# Point mutations in a nanobody designed against a PemK/MazF family toxin

The target was a type II toxin-antitoxin system PemK/MazF family toxin from Terriglobia.

Target sequence: MTSPQRGEIWYTKLPTDPPEKGKRPVVIVSVNARNNHPRADTVLVVPLSTSVYKSEVPTHVLLESGQTGLRERSVAKAEDVSAIRKSYLDPARERLRMLSSSQVCELARKVELAMGCLP

Starting nanobody, numbered sequentially along the chain: EVQLVESGGGLVQPGGSLRLSCAASGRTDDIYAMAWFRQAPGQEREFVAGIRWNGGDTLYADSVRGRFTNSRDNSKNTLYLQMNSLRAEDTAVYYCAATLYAIPLGFSDPSKWDYWGQGTLVTVSS

Predicted complex (target, then binder):
Amino acid sequence: MTSPQRGEIWYTKLPTDPPEKGKRPVVIVSVNARNNHPRADTVLVVPLSTSVYKSEVPTHVLLESGQTGLRERSVAKAEDVSAIRKSYLDPARERLRMLSSSQVCELARKVELAMGCLP
Amino acid sequence: EVQLVESGGGLVQPGGSLRLSCAASGRTDDIYAMAWFRQAPGQEREFVAGIRWNGGDTLYADSVRGRFTNSRDNSKNTLYLQMNSLRAEDTAVYYCAATLYAIPLGFSDPSKWDYWGQGTLVTVSS
């Protein structure tokens, strides 16, 4: 039934992950017109990491377990935005929450920050 | 906590139409999806139609596709089911359901839905 929807958390292996690393949670950030389009092969994702350190990285967005439904706090690493084939995404087995449109828009602004288009 | 209140059930002749409403209150900003299920006597609850609240896309059971239309009122947190060309086999108690959690698989599975209304009876009889 379902293609990945904007704000949902799915699992995938990133191309840059070490071969031994398992699949990791990612947030779908592409618009649903793309996500649902039968000819669009990929979606845009931002990965989540549990490596939440004291240092504040300007392109990271902190997400509490209550916002995601994941067991631990996570950081969304907007600088690692990636295009991933829809077929490489696994649905979450646990009960996870969808990020709001405003949360996804915050991630999009952090992607823009990572690309350096602001004067 | 989400509260759901259905209305609009009743008695109708075959070929007739009814419009069901489900008003949501409480934590409505957190709703991921809403759906209609139905249960005839002696049967399991059956998925009828569902909608992802933020994405707006709808899914229909094959038995109702083309006859029933799901829709929502953005300003009232209300889900509607327009039922046309009603048949005797559509007779059931219709339940509104909601969840705060994503359902990437198993949208038609009643166990994925956390909040339920009281139900509204639809009887299709000549």
């Amino acid at each position: 039934m379902t293609s990945p929807q904007r704000g949902e958390i799915w699992y995938t292996k990133l191309p840059t992950d070490p071969p031994e690393k398992g699949k990791r949670p990612v947030v779908i950030v592409s618009v649903n017109a793309r996500n649902n389009h039968p000819r669009a092969d990929t979606v845009l994702v931002v990965p989540l990491s549990t490596s939440v350190y004291k240092s504040e990285v300007p392109t990271h967005v902190l997400l509490e377990s209550g916002q995601t439904g994941l067991r631990e706090r996570s950081v969304a690493k907007a600088e690692d935005v990636s295009a991933i084939r829809k077929s490489y995404l696994d649905p979450a087995r646990e009960r996870l929450r969808m990020l709001s449109s405003s949360q996804v828009c915050e991630l999009a602004r952090k992607v823009e920050l990572a690309m350096g288009c602001l004067p | 906590e989400v509260q759901l209140v259905e209305s609009g059930g009743g008695l109708v002749q075959p070929g007739g139409s009814l419009r069901l409403s489900c008003a949501a209150s409480g934590r409505t900003d957190d709703i991921y999806a809403m759906a209609w299920f139905r249960q005839a006597p002696g049967q399991e609850r059956e998925f009828v139609a569902g909608i992802r609240w933020n994405g707006g896309d709808t899914l229909y059971a094959d038995s109702v596709r083309g006859r029933f239309t799901n829709s929502r009122d953005n300003s009232k947190n209300t889900l509607y089911l327009q039922m046309n060309s009603l048949r005797a086999e559509d007779t059931a108690v219709y339940y509104c359901a909601a969840t705060l959690y994503a359902i990437p698989l198993g949208f038609s599975d009643p166990s994925k839905w956390d909040y339920w209304g009281q139900g509204t009876l639809v009887t299709v009889s000549s």

All structures and outcomes below are computed predictions, and none was tested experimentally.

Trial 1. The first mutation was Y to E at position 101 in the nanobody's CDR3, where the tyrosine lay against target residues R95, L96 and R97. The variant scored far below the parent sequence and was discarded. It could not be placed reliably on the target. Although glutamate complements the charge of the arginines, it probably could not replace the broad surface that the ring offered them.

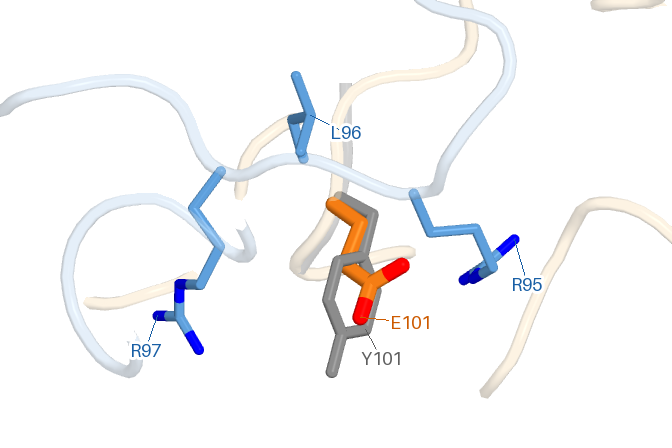
Y to E at position 101, overlaid on the parent pose, with the old side chain in gray, the new one in orange and target R95, L96 and R97 in blue. In every panel, a dashed line is a polar contact in that particular model; the discussion ignores those that don't recur across predictions.

Trial 2. CDR3 was changed from A to V at position 102, where the alanine formed a main-chain hydrogen bond with the backbone of target L96. This variant scored above the parent sequence and replaced it. V102 kept that bond and added contacts with target E8 and M98, suggesting that its branched side chain filled space left empty by alanine.

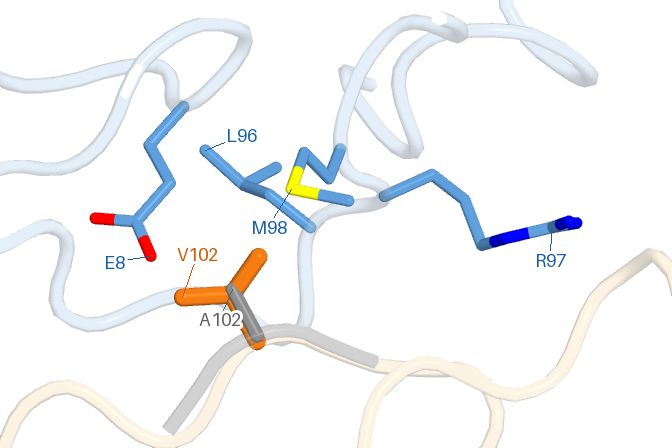
A to V at position 102, with target E8, L96, R97 and M98.

Trial 3. The mutation was G to S at position 55 in CDR2, a residue with no consistent target contact. The variant scored level with the parent sequence, which was retained. Serine also stayed clear of the target, which likely explains the neutral result.

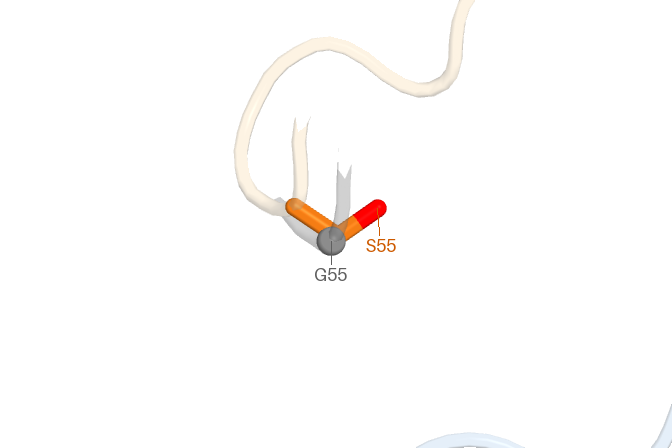
G to S at position 55, with no target residue near enough to be drawn.

Trial 4. Two CDR3 mutations were combined, L to N at position 100 and P to Y at position 104. L100 had a backbone hydrogen bond with target R97, and P104 rested on target W10 and P91. The pair scored far above the parent sequence, and both were carried forward. Y104 kept the proline's partners, reached target I9 and A92, and hydrogen-bonded to the I9 backbone. N100 only grazed R97, and nanobody L105 loosened its contact with P91. The contacts pointed to tyrosine, a large ring with a polar tip, as the likelier source of the gain, but this trial did not separate the mutations.

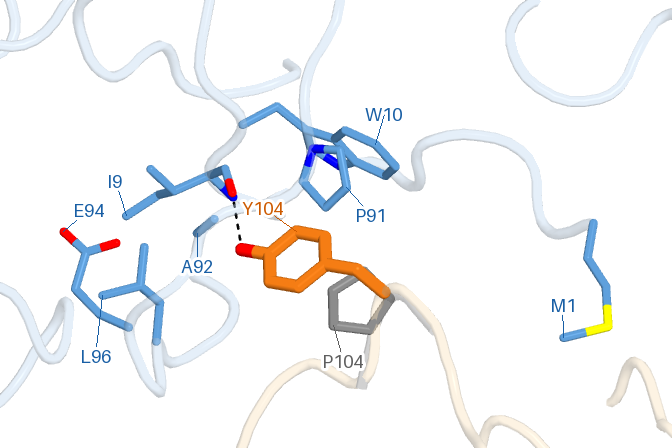
P to Y at position 104, with target residues including I9, W10, P91 and A92.

Trial 5. The mutations were N to D at position 100 and V to R at position 102. N100 was marginally in contact with target R97, while V102 sat against target E8, R97 and M98 and bonded to the L96 backbone. The result fell far below the parent sequence, and neither mutation was kept. No dependable binding mode was predicted. A long, charged arginine may have been hard to fit into valine's space beside R97, although D100 could also have contributed.

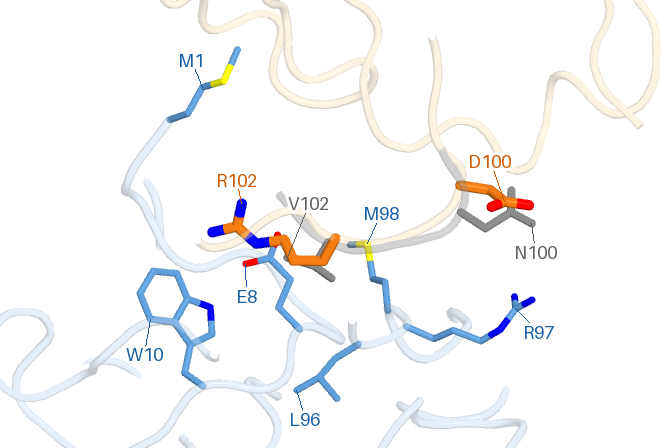
N to D at position 100 and V to R at position 102, with target residues including E8, L96, R97 and M98.

Trial 6. This trial paired Y to L at position 104 with L to S at position 105. Y104 bonded to the backbone of target I9 and contacted I9, W10, P91 and A92, while L105 brushed P91. The variant scored far below the parent sequence and was dropped, and its position on the target was uncertain. Leucine has neither a ring nor a hydroxyl, and serine offers little nonpolar surface, so either change could have weakened this patch.

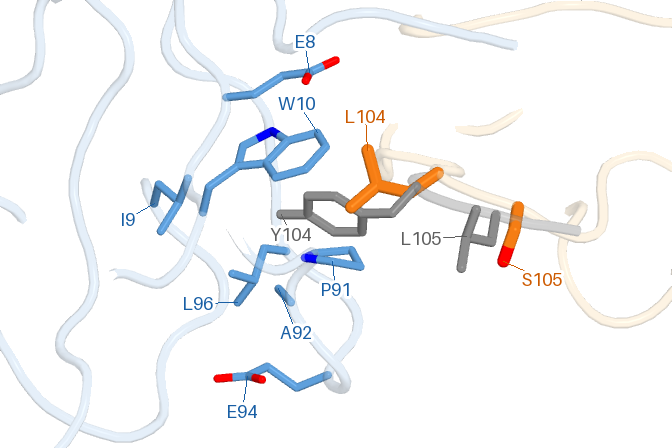
Y to L at position 104 and L to S at position 105, with target residues including I9, W10 and P91.

Trial 7. CDR3 received T to E at position 99, where threonine hydrogen-bonded to target R95. Scoring far below the parent sequence, the variant was set aside. A salt bridge was conceivable, but no reliable complex emerged. The longer, charged side chain may not have fitted at the base of the loop.

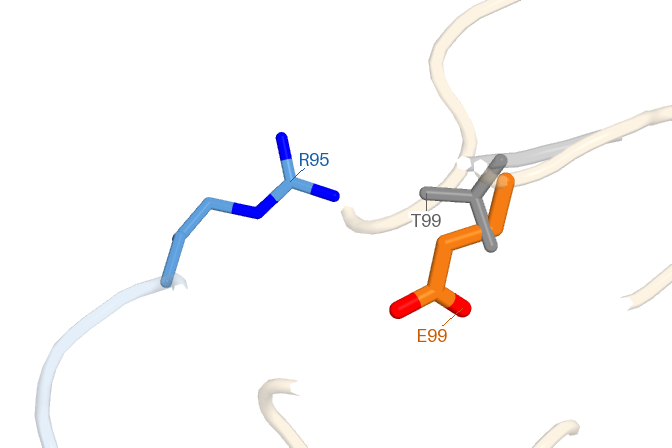
T to E at position 99, overlaid on the parent pose, with target R95.

Trial 8. G to S at position 55 was tried again, now with F to W at position 107 in CDR3. G55 had no lasting target contact, and F107 lightly touched target M1. The combination scored above the parent sequence and became the new parent. S55 remained away from the target, W107 grazed target T2, and nanobody N54 lost a contact with target M98. The earlier neutral result for serine hinted at a role for tryptophan, but it was not tested alone, and the contacts did not explain the gain.

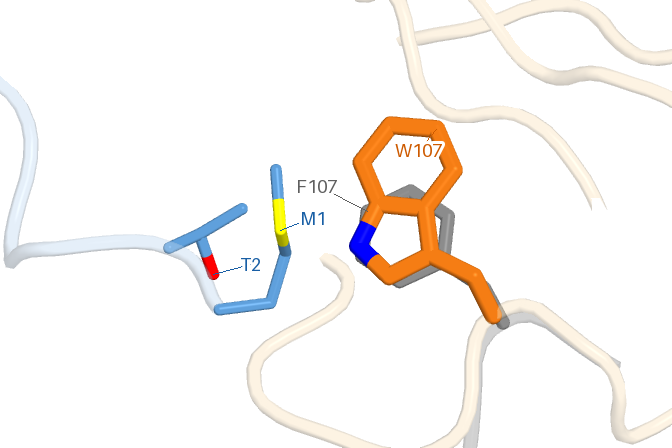
F to W at position 107, with target M1 and T2.

Trial 9. The mutations were D to S at position 57 in CDR2 and Y to F at position 104. D57 had a faint contact with target Q5, and Y104 spanned target I9, W10, P91 and A92. This variant scored far below the parent sequence and was not kept. S57 made no regular target contact. F104 still met W10, P91 and A92 but lost both the contact and the hydrogen bond with I9. The missing hydroxyl was a plausible cause, though D57 had changed too.

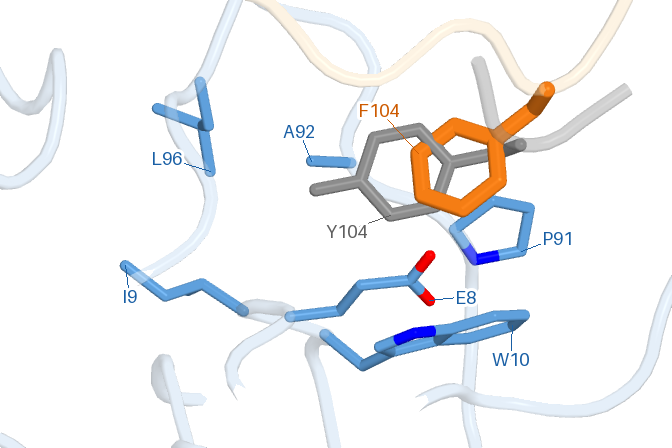
Y to F at position 104, with target residues including I9, W10, P91 and A92.

Trial 10. Y to T at position 104 was combined with W to Y at position 107. The original residues occupied the patch around target I9 and W10 and skimmed target T2, respectively. The parent sequence was retained, as the pair scored far below it. Y107 touched T2 just as lightly, whereas T104 contacted only W10 and P91. Threonine has a hydroxyl but was probably too short to deliver it to I9, making position 104 the likelier source of the loss.

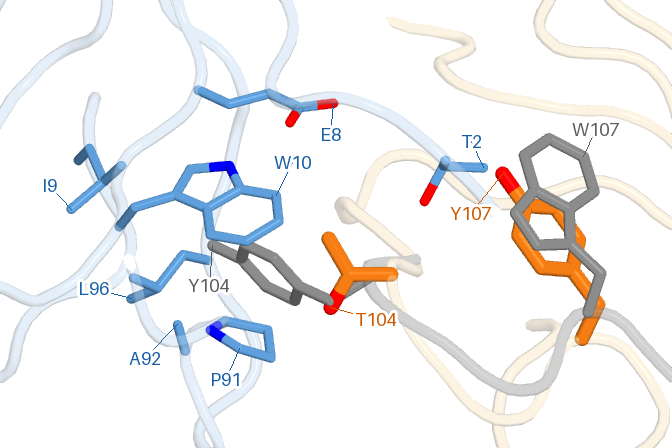
Y to T at position 104 and W to Y at position 107, with target residues including T2, I9, W10 and P91.

Trial 11. Y to F at position 104 was made alone, removing only the hydroxyl from the residue bonded to the target I9 backbone. It scored far below the parent sequence and was rejected. The ring stayed on target W10, P91 and A92 but no longer engaged I9. Elsewhere, nanobody Y32 lost its hydrogen bond to target E8, L59 left target M1, and V102 left target R97, which N100 now contacted. The hydroxyl thus appeared to help align the wider interface.

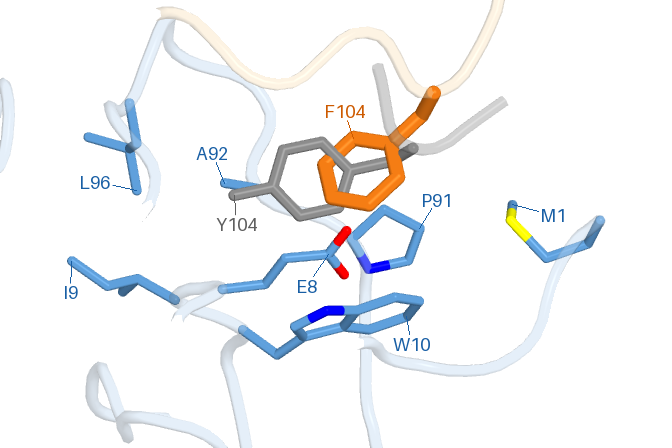
Y to F at position 104, with target residues including M1, E8, I9 and W10.

Trial 12. The mutations were D to E at position 30 in CDR1 and Y to R at position 101. D30 formed a salt bridge with target R97, and Y101 covered target R95, L96 and R97. The variant scored below the parent sequence and was not adopted. E30 preserved the salt bridge. R101 kept the tyrosine's contacts and hydrogen-bonded to the R95 backbone, but it brought positive charge close to R97. Repulsion may have outweighed the new bond, although a cost from E30 could not be excluded.

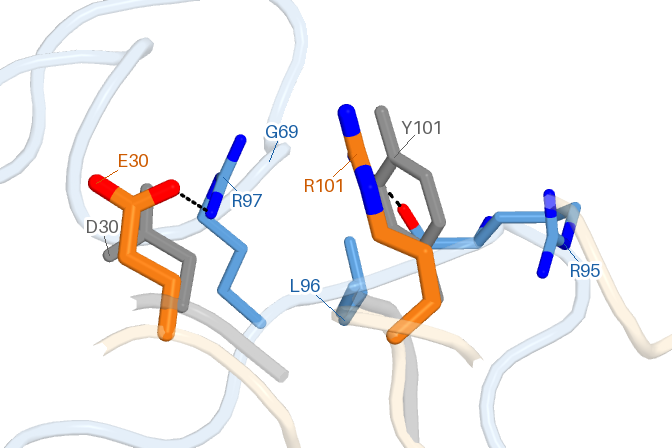
D to E at position 30 and Y to R at position 101, with target G69, R95, L96 and R97.

Trial 13. D to Q at position 57 accompanied Y to E at position 101. D57 just reached target Q5, and Y101 lay along target R95 to R97. Together they scored far below the parent sequence, and both were discarded. The predicted placement was unreliable, as in trial 1, so glutamate at 101 was probably enough to account for the result.

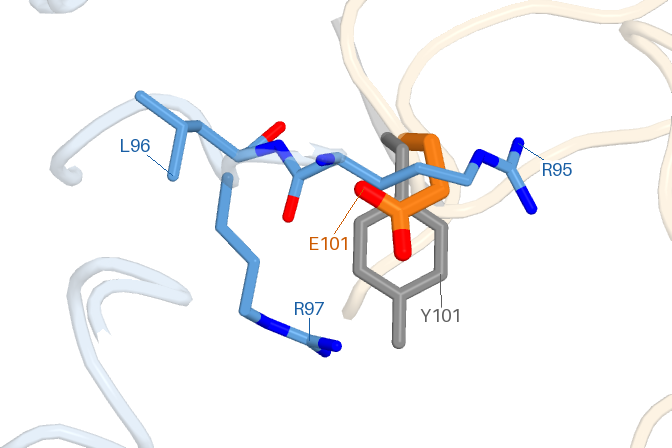
Y to E at position 101, overlaid on the parent pose, with target R95, L96 and R97.

Trial 14. CDR1 was mutated from Y to E at position 32, where tyrosine hydrogen-bonded to target E8 and leaned against target M98. The variant scored far below the parent sequence and was dropped. It had no well-defined position on the target. Glutamate would remove the ring beside M98 and put negative charge near E8, and both effects were likely unfavorable.

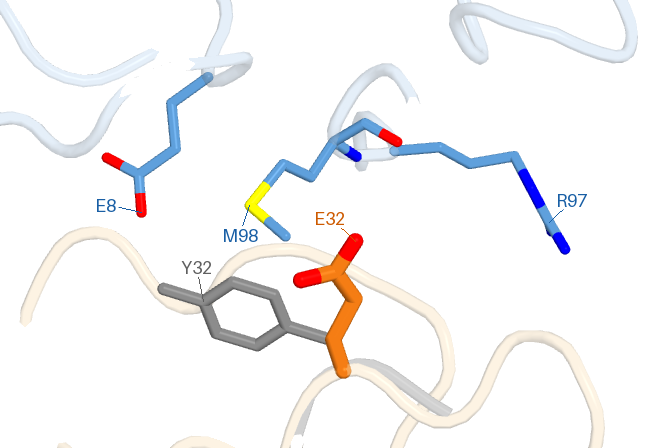
Y to E at position 32, overlaid on the parent pose, with target E8, R97 and M98.

Trial 15. Y to R at position 32 replaced the same partner of target E8 and M98. This mutation scored below the parent sequence and was not carried forward. R32 contacted M98 but did not pair with E8. Nanobody R52 formed a salt bridge with E8 instead and left target Q5, while V102 lost contact with target R97. The rearrangement apparently did not compensate for the tyrosine's hydrogen bond.

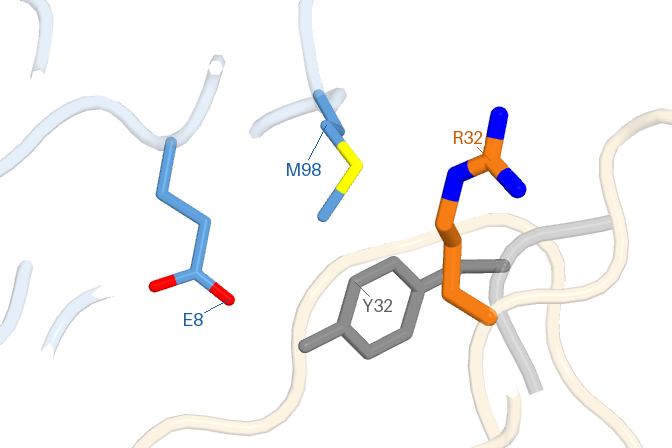
Y to R at position 32, with target E8 and M98.

Trial 16. Y to L at position 104 was tested alone, at the residue contacting target I9, W10, P91 and A92. It scored far below the parent sequence, which remained in place. No trustworthy complex was predicted. This mutation could therefore account for trial 6 by itself, and it suggested that nonpolar bulk was insufficient here.

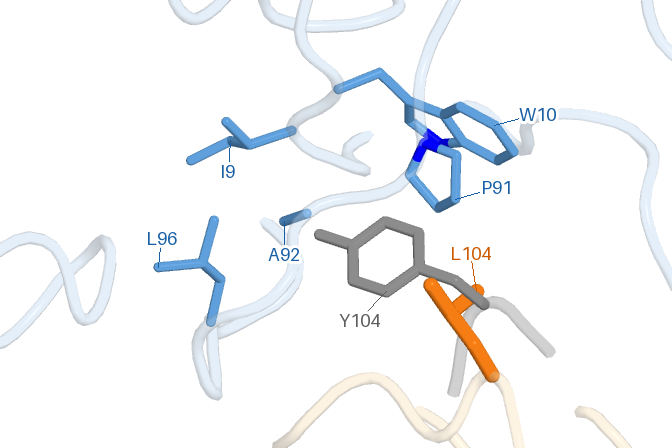
Y to L at position 104, with target I9, W10, P91, A92 and L96.

Trial 17. The mutation was Y to L at position 32, again at the tyrosine bridging target E8 and M98. The variant came in below the parent sequence and was set aside. Leucine kept the M98 contact but could not hydrogen-bond to E8. As in trial 15, nanobody R52 paired with E8 and V102 lost target R97. Tyrosine seemed to suit this site because it served both a polar and a nonpolar neighbor.

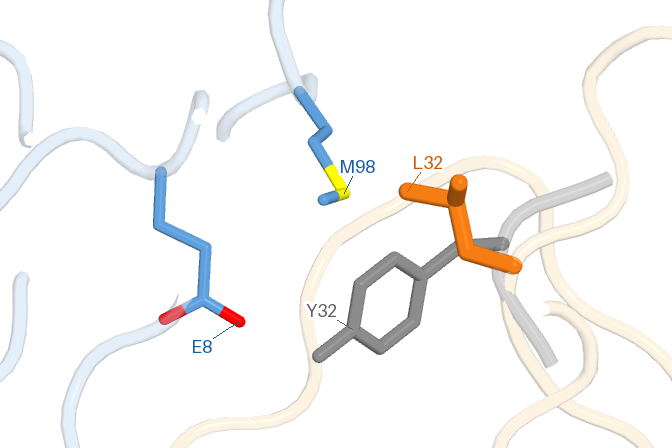
Y to L at position 32, with target E8 and M98.

Trial 18. D to S at position 30 was combined with Y to F at position 104. D30 held the salt bridge to target R97, and Y104 the hydrogen bond to target I9. The pair scored far below the parent sequence and was rejected. Its placement was uncertain, whereas F104 alone had still given a defined interface, so losing the salt bridge may have added to the damage.

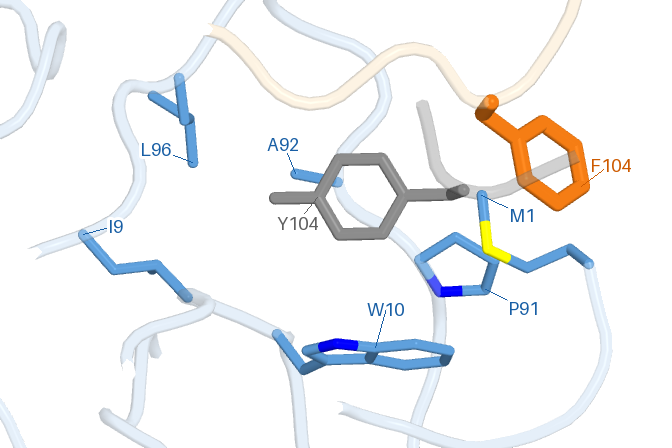
Y to F at position 104, with target residues including I9, W10, P91 and A92.

The best design was the one from trial 8, which scored far above the starting nanobody and had a confidently predicted interface. It carried G to S at position 55, L to N at position 100, A to V at position 102, P to Y at position 104 and F to W at position 107.

Final sequence: EVQLVESGGGLVQPGGSLRLSCAASGRTDDIYAMAWFRQAPGQEREFVAGIRWNSGDTLYADSVRGRFTNSRDNSKNTLYLQMNSLRAEDTAVYYCAATNYVIYLGWSDPSKWDYWGQGTLVTVSS

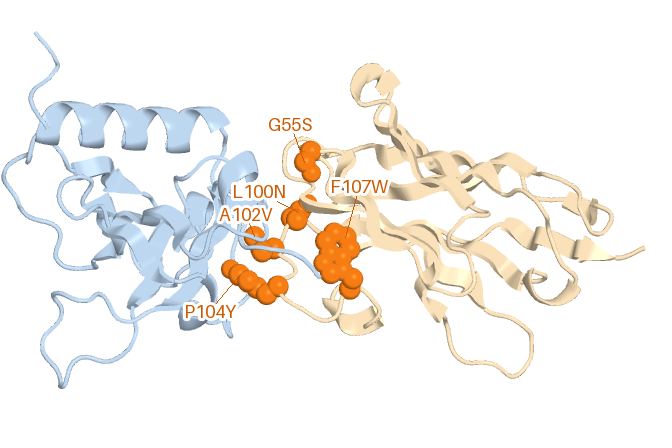
The final complex, with the target in pale blue, the nanobody in pale orange and the side chains that differ from the start as orange spheres.

Against this target, the predictions favored tyrosine at three nanobody positions. At 104, the ring covered target W10, P91 and A92 while the hydroxyl reached the I9 backbone, and every variant with phenylalanine, leucine or threonine there scored far lower. At 32, tyrosine linked target E8 and M98, and at 101 it lay along target R95 to R97. Position 102 favored valine, a compact nonpolar side chain that contacted target E8, R97 and M98 while its backbone bonded to L96.

Around this core, the modelled interface paired nanobody D30 with target R97, and nanobody T99, K112 and D114 with target R95. Nanobody R52 and L59 met the target's N-terminal residues. The predictions argued against removing the hydroxyl at 104, against glutamate at 32, 99 or 101, and, less clearly, against arginine at 101 or 102. Despite the target's arginines, they favored preserving well-fitted rings and hydrogen bonds over replacing them with negative charge.